Nanobody design against the bacterial tryptophan synthase alpha chain

The target is the alpha chain of bacterial tryptophan synthase: MSESVGSKAISDAIRGSSGPAICAYVPAGYPTLESFSDVLTAVARSATVVEIGVPFTDPMAAGLTIQRASHVALGHGVTLEWIFELLADQQQGLGAPHLLMGYYNPFLAFGLGRLASAMIDTRTSGLIVPDLPLEEDAPVSEVLESAGLALVKLVTPTTSPDRLARIAATSRGFVYAVTRTAVTGGEAELGVEEFAYLDRVRSAASLPVMAGFGVRSRYQVEALSAHVDGVIVGSALIDAIDRGEDPGAFLDGLRVVEVQT

The starting nanobody, numbered sequentially rather than by an antibody scheme: QVQLVESGGGLVQAGGSLRLSCAASGSNISDYITGWYRQAPGKQRELVAAIRLFRGIKYADSVKGRFTLSRDNAKNTVYLQMNSLKPEDTAVYYCNVQSYRNYWGQGTQVTVSS

Co-folded model of the target and the binder:
Amino acid sequence: MSESVGSKAISDAIRGSSGPAICAYVPAGYPTLESFSDVLTAVARSATVVEIGVPFTDPMAAGLTIQRASHVALGHGVTLEWIFELLADQQQGLGAPHLLMGYYNPFLAFGLGRLASAMIDTRTSGLIVPDLPLEEDAPVSEVLESAGLALVKLVTPTTSPDRLARIAATSRGFVYAVTRTAVTGGEAELGVEEFAYLDRVRSAASLPVMAGFGVRSRYQVEALSAHVDGVIVGSALIDAIDRGEDPGAFLDGLRVVEVQT
Amino acid sequence: QVQLVESGGGLVQAGGSLRLSCAASGSNISDYITGWYRQAPGKQRELVAAIRLFRGIKYADSVKGRFTLSRDNAKNTVYLQMNSLKPEDTAVYYCNVQSYRNYWGQGTQVTVSS
């Protein structure tokens, strides 16, 4: 069990994976407040990195499955304080590094200094803030960097080469490569244009690259593994939880063992 | 910027008690991990006790049962009640507030004579 936290913990976990890394997204408090701790624990045993979603009323670019799950969690009254209290109850930690994914205003309202202290207290290694543009991120990035914590930055297929280079140089933990399919939440169909985009991101980054993409099967993970260091799994995991499947077993089924040469 | 002012140190005989205070300004300490560290001559600074945001109060094993950490939010002040003091508790005691950086007081000397 790693006791390291922050930017290095995330990168080391991804690089140390025996095959493509799996970042598992779960909305906080889903499917219920009572069951979420067990879901989180099961996910953390099997995932390389855990992304905990802070529920929001209108999640940008999320697919129907994630939007529906986030709406359910909001109905339960999930807050940042609740999330940190739950994480604090994990006395031995989760076993995998975790991040929060949420929108900027709730983090700002919590207070950035307070947020850093809460993240340290709960071993929360970083943030993903999809609505925080590169040009405006200095207040958050400076706070997190000073604490050794990650602000994970995102690129999209429309990101210019100059902007890609700036994001790749300033991201911490990993570079989040968003795809068209991940934006819509549909099942991914892998094509030449998607692979070319991911290859450009990987060429620009010295950090691990993780594809945010509607991955549902080991076959898709294997196809992506030549182009990225890992994948981010959200809607398929939520669907498995909805079917009553063990979330850890679902994630184990996505694992691809890298062939040594 | 957080400013921390310690008081309450001094010389005491073994078995005695002292109460350290740390008054903070510039930020509300209830928003941060706060507590006390100590440093004996030639030793590294070590945690004594900390009030954490969500995980309660942590005590070093060497002080459990003898020291009590508390906070008065209205006065923005943290206290360390030190009972059953031993010569090995002799050190400079530092108030600490931990956020994205550590803020430290100037320190207060505690000397426990045998």

All structures and binding effects here are computed and, however plausible, have not been measured.

The first design changes the binder's aspartate 31 to glycine, leucine 53 to alanine and serine 99 to tyrosine. It comes out far behind the starting baseline in the prediction, with no reliable placement. Asp31 had formed a salt bridge with the target's Arg114, and Leu53 had rested against its Ser117 and Ala118. Trimming both plausibly removes support, while tyrosine may crowd the spot where Ser99 bonded to the target's Gly113 backbone.

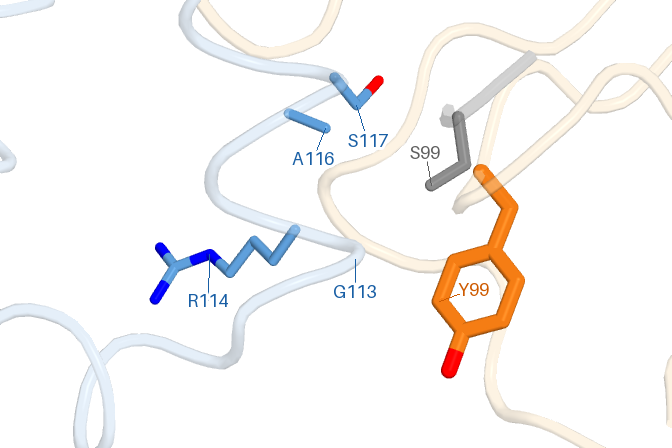
Serine 99 to tyrosine, overlaid on the baseline pose near the target's Gly113 and Ser117, with the old side chain gray, the new orange and the target blue. The close-ups each come from a single predicted structure, whose polar contacts are dashed; the text follows the consensus of the predictions, so the two can differ.

Next come asparagine 28 to isoleucine, arginine 52 to glycine and phenylalanine 54 to tyrosine. The modelled interface improves, and this design becomes the baseline. Tyr54 keeps the ring's contacts with the target's Phe84, Glu85 and Ala118, reaches Thr122 and adds a hydrogen bond to Glu81. A hydroxyl suits that carboxylate and may explain the gain, though it is not tested alone. Gly52 gives up most of arginine's contact with the target's Asp121, but binder Arg55 gains a backbone bond there. Position 28 makes no lasting contact either way.

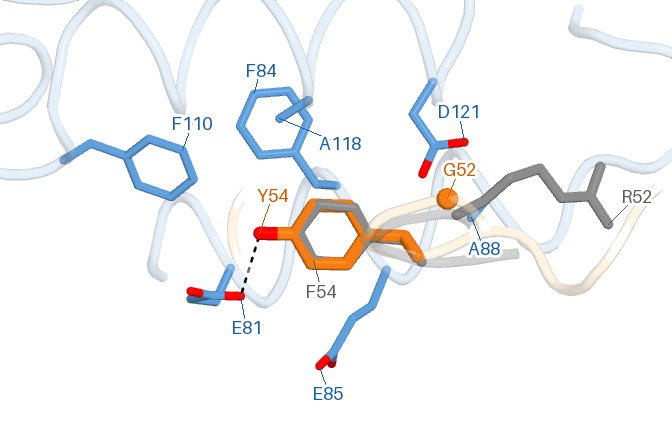
Phenylalanine 54 to tyrosine and arginine 52 to glycine, with the target's Glu81, Phe84 and Asp121.

Mutating aspartate 31 to threonine, tyrosine 32 to lysine and tyrosine 100 to methionine brings a large predicted loss and leaves the binding position uncertain. The salt bridge to the target's Arg114 cannot survive, and both rings flanking its Gly113 are gone. Lysine may also be repelled by that arginine.

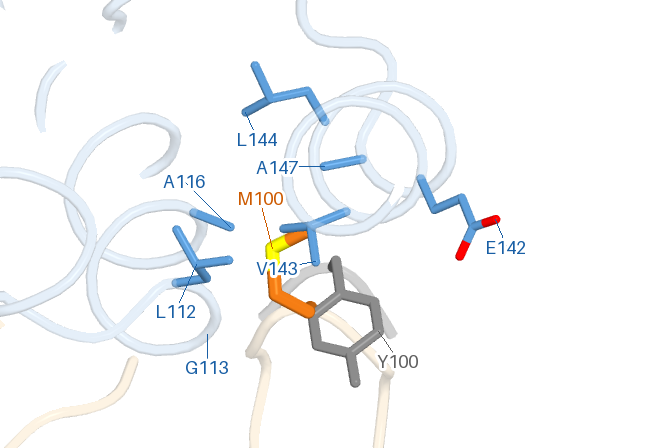
Tyrosine 100 to methionine, superimposed on the baseline pose by the target's Gly113 and Val143.

With aspartate 31 to glutamine, isoleucine 33 to asparagine and tyrosine 100 to glutamate, the design comes out ahead in the prediction, and all three mutations join the baseline. Ile33 had leaned on the target's Ile120 and Asp121. Asn33 instead settles against Ser117, keeping the existing backbone hydrogen bond and adding one to that serine's backbone, a natural role for a small amide. Gln31 gives up the salt bridge and only grazes the target's Arg114, which binder Tyr32 now contacts. Glu100 has little of tyrosine's contact with the target's Gly113, Val143 and Ser146, and binder Ser99 loses its hydrogen bond. Asn33 is the most visible candidate for the gain, but its share is not isolated.

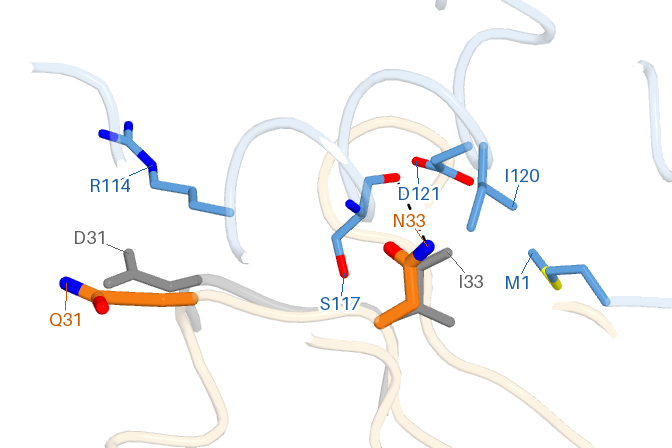
Isoleucine 33 to asparagine and aspartate 31 to glutamine, beside the target's Arg114, Ser117 and Ile120.

Glycine 52 to serine, tyrosine 54 to arginine and arginine 55 to aspartate together put the design far behind in the prediction, without a dependable pose. Arg55 had lain against the target's Ala88 and Asp121, close to the like-charged Arg123. Aspartate might relieve that repulsion but would face another from Asp121, and the aromatic ring at binder position 54 is lost too.

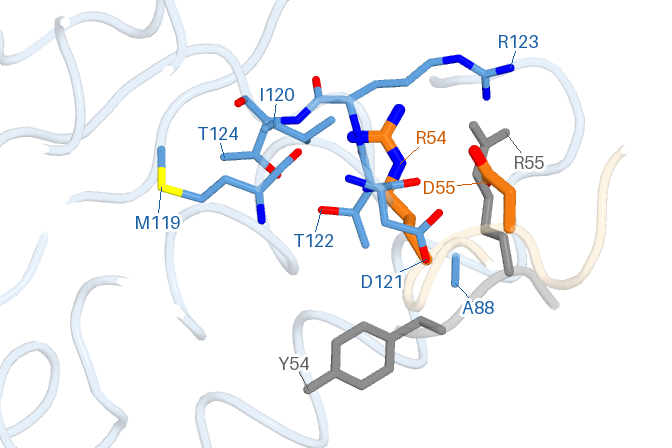
Tyrosine 54 to arginine and arginine 55 to aspartate, laid on the baseline pose near the target's Ala88, Asp121 and Arg123.

The next design carries alanine 50 to leucine, glycine 52 to isoleucine and serine 99 to aspartate. The predicted loss is large, and no convincing complex forms. The original residues make little or no contact with the target, so lost contacts do not explain it. The mutations may disturb the binder's loop shapes.

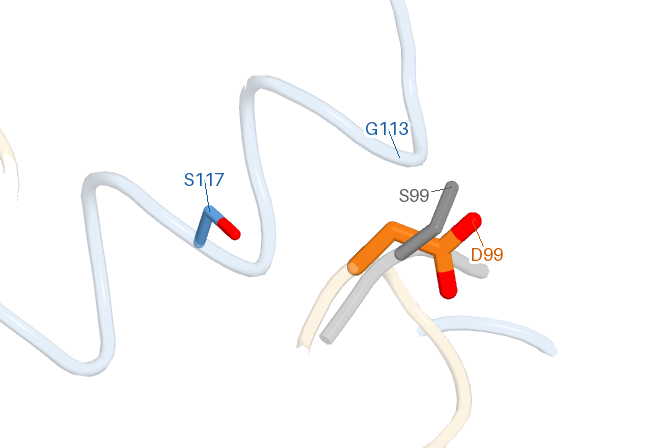
Serine 99 to aspartate, overlaid on the baseline pose by the target's Gly113 and Ser117.

After glutamine 31 to aspartate, glutamine 98 to leucine and serine 99 to alanine, the modelled interface deteriorates. Asp31 does not recover its salt bridge with the target's Arg114, and Ala99 remains peripheral. Leu98 keeps the backbone bond to the target's Ser117 and adds packing there and on Ile120. The contacts offer no clear reason for the loss.

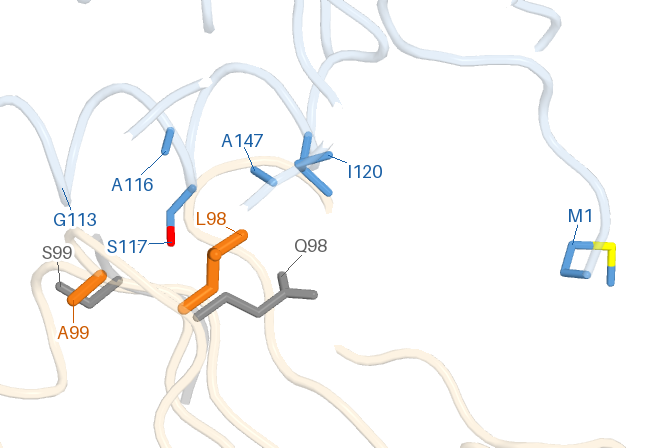
Glutamine 98 to leucine and serine 99 to alanine, with the target's Gly113, Ser117 and Ile120.

Changing asparagine 33 to histidine, tyrosine 54 to valine and glutamine 98 to tyrosine gives a large predicted loss and an unresolved binding position. Valine has neither the reach nor the hydroxyl that Tyr54 uses at the target's Glu81, and both binder residues that bond to Ser117 become bulkier.

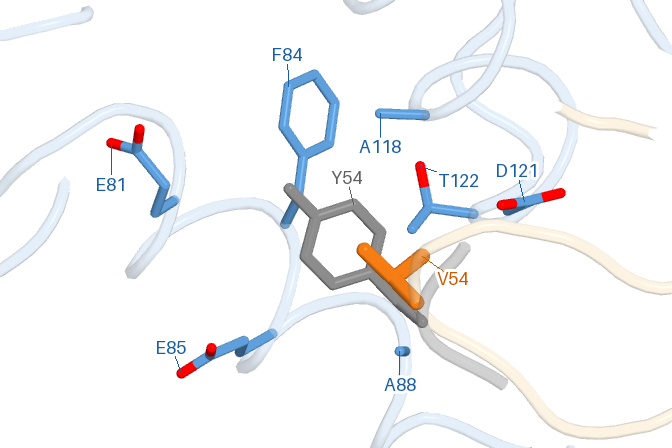
Tyrosine 54 to valine, among the target's Glu81, Phe84 and Glu85.

Three reversions follow: asparagine 33 to isoleucine, tyrosine 54 to phenylalanine and glutamate 100 to tyrosine. This design falls far behind the baseline in the prediction. Ile33 and Tyr100 regain their former packing, and Phe54 also touches the target's Phe110. However, the hydrogen bonds to the target's Glu81 and to its Ser117 backbone disappear, suggesting that added hydrophobic contact does not make up for these polar pairings.

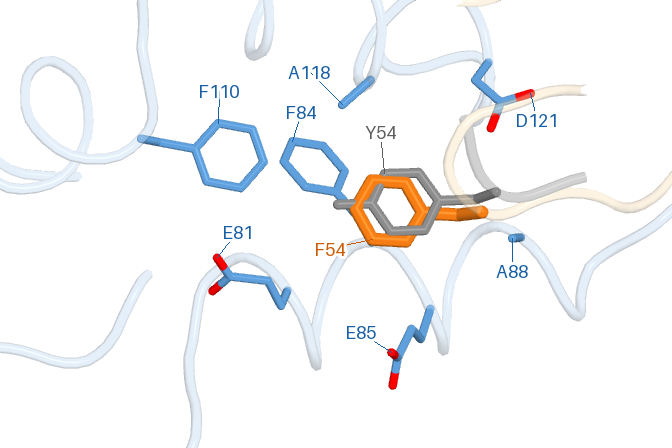
Tyrosine 54 to phenylalanine, with the target's Glu81, Phe84 and Phe110.

Combining asparagine 33 to histidine, glycine 52 to isoleucine and leucine 53 to isoleucine produces a large predicted loss, with no trustworthy pose. All three sit near the target's Ser117 or Asp121. Adjacent isoleucines, branched close to the main chain, might strain the loop that bonds to Asp121.

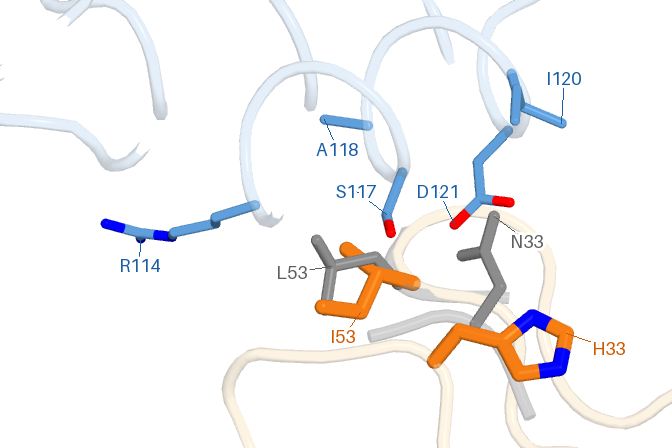
Leucine 53 to isoleucine and asparagine 33 to histidine, near the target's Ser117, Ala118 and Asp121.

With leucine 53 to isoleucine, serine 99 to threonine and glutamate 100 to methionine, the modelled interface deteriorates sharply. Ile53 keeps leucine's contacts, and Thr99 only skims the target's Gly113. Met100 adds packing on the target's Leu112, Gly113 and Val143, plus a backbone bond to Ser146. These contacts leave the loss unexplained.

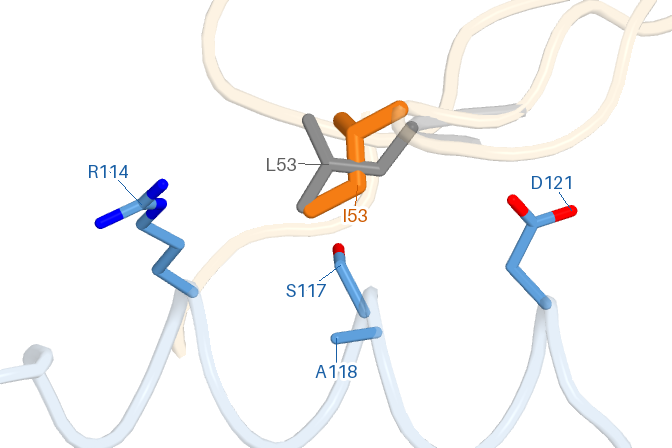
Leucine 53 to isoleucine, beside the target's Ser117, Ala118 and Asp121.

Another design pairs asparagine 33 to histidine with tyrosine 54 to alanine and arginine 101 to lysine, and comes out far behind in the prediction. Ala54 retains only its backbone bond to the target's Asp121, and the missing ring is a likely cause. His33 trades the bond to the target's Ser117 backbone for one to Asp121, while Lys101 stays marginal. Binder Arg55 loses part of its hold on Asp121 and forms a salt bridge with the target's Asp89.

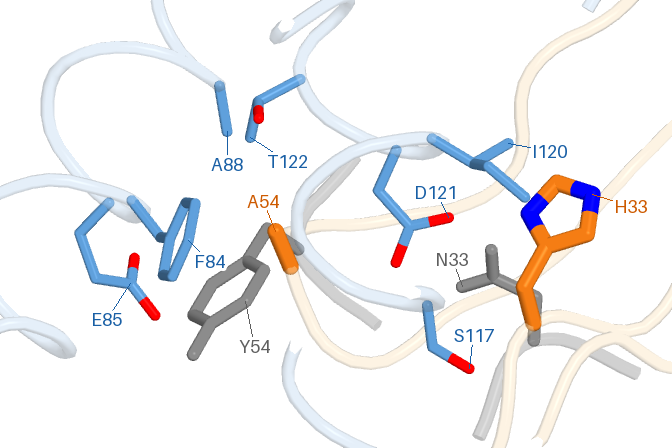
Tyrosine 54 to alanine and asparagine 33 to histidine, with the target's Phe84, Ser117 and Asp121.

A large predicted loss follows glycine 52 to serine, serine 99 to arginine and arginine 101 to tryptophan, and the binder cannot be placed reliably. The replaced residues only brush the target, so their contacts explain little. Arginine may be too large for the space beside the target's Gly113.

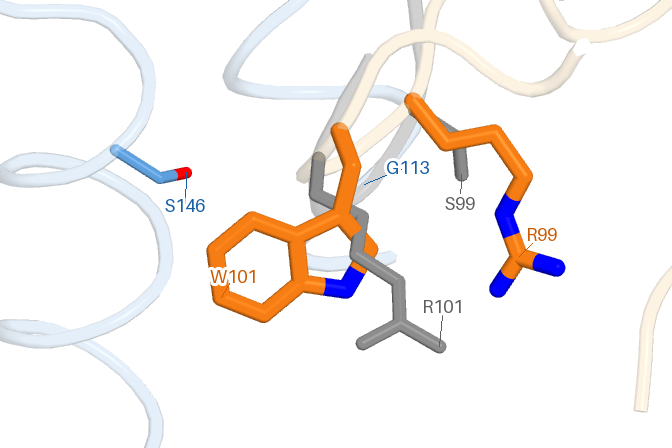
Serine 99 to arginine and arginine 101 to tryptophan, laid on the baseline pose by the target's Gly113 and Ser146.

Mutating glutamine 31 to aspartate, tyrosine 54 to phenylalanine and glutamine 98 to valine leaves the design far behind in the prediction. Asp31 contacts the target's Arg114 without a salt bridge, and Val98 keeps the backbone bond to its Ser117. Phe54 again loses the hydrogen bond to the target's Glu81, consistent with the hydroxyl mattering, although the other mutations could contribute.

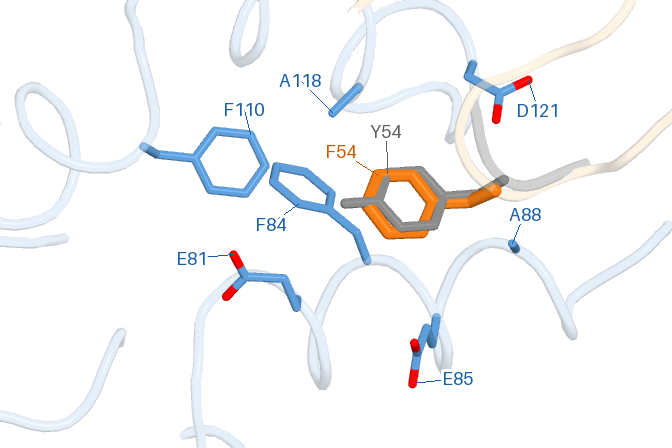
Tyrosine 54 to phenylalanine, among the target's Glu81, Phe84 and Ala118.

The best design is therefore the fourth, with Ile28, Gln31, Asn33, Gly52, Tyr54 and Glu100. It is far ahead of the start in the prediction and has a confidently modelled interface: QVQLVESGGGLVQAGGSLRLSCAASGSIISQYNTGWYRQAPGKQRELVAAIGLYRGIKYADSVKGRFTLSRDNAKNTVYLQMNSLKPEDTAVYYCNVQSERNYWGQGTQVTVSS

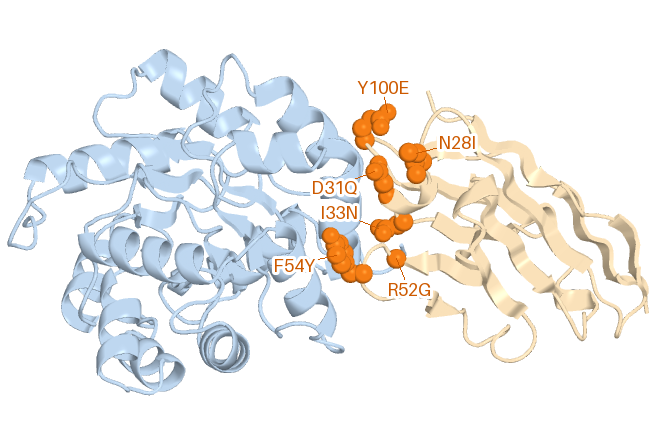
The final complex, with the target pale blue, the binder pale orange and side chains changed from the start as orange spheres.

The predictions favor a binder anchored on the target's helical residues Ser117 and Asp121. Binder Asn33 and Gln98 make backbone bonds to Ser117, while Leu53, Tyr54 and Arg55 do so to Asp121. The preferred side chains are a small amide at 33, leucine at 53 against the target's Ala118, and tyrosine at 54 to cover its Phe84 and bond with Glu81. Binder Tyr32, against the target's Gly113 and Arg114, and Gln98 and Arg55 are worth keeping.

The predictions argue against removing the ring or hydroxyl at binder position 54, replacing Gly52, enlarging Ser99, or choosing hydrophobic residues at 98 and 100 merely for more contact. The starting salt bridge to the target's Arg114 appears dispensable. Because every design combines mutations, each preference remains an inference.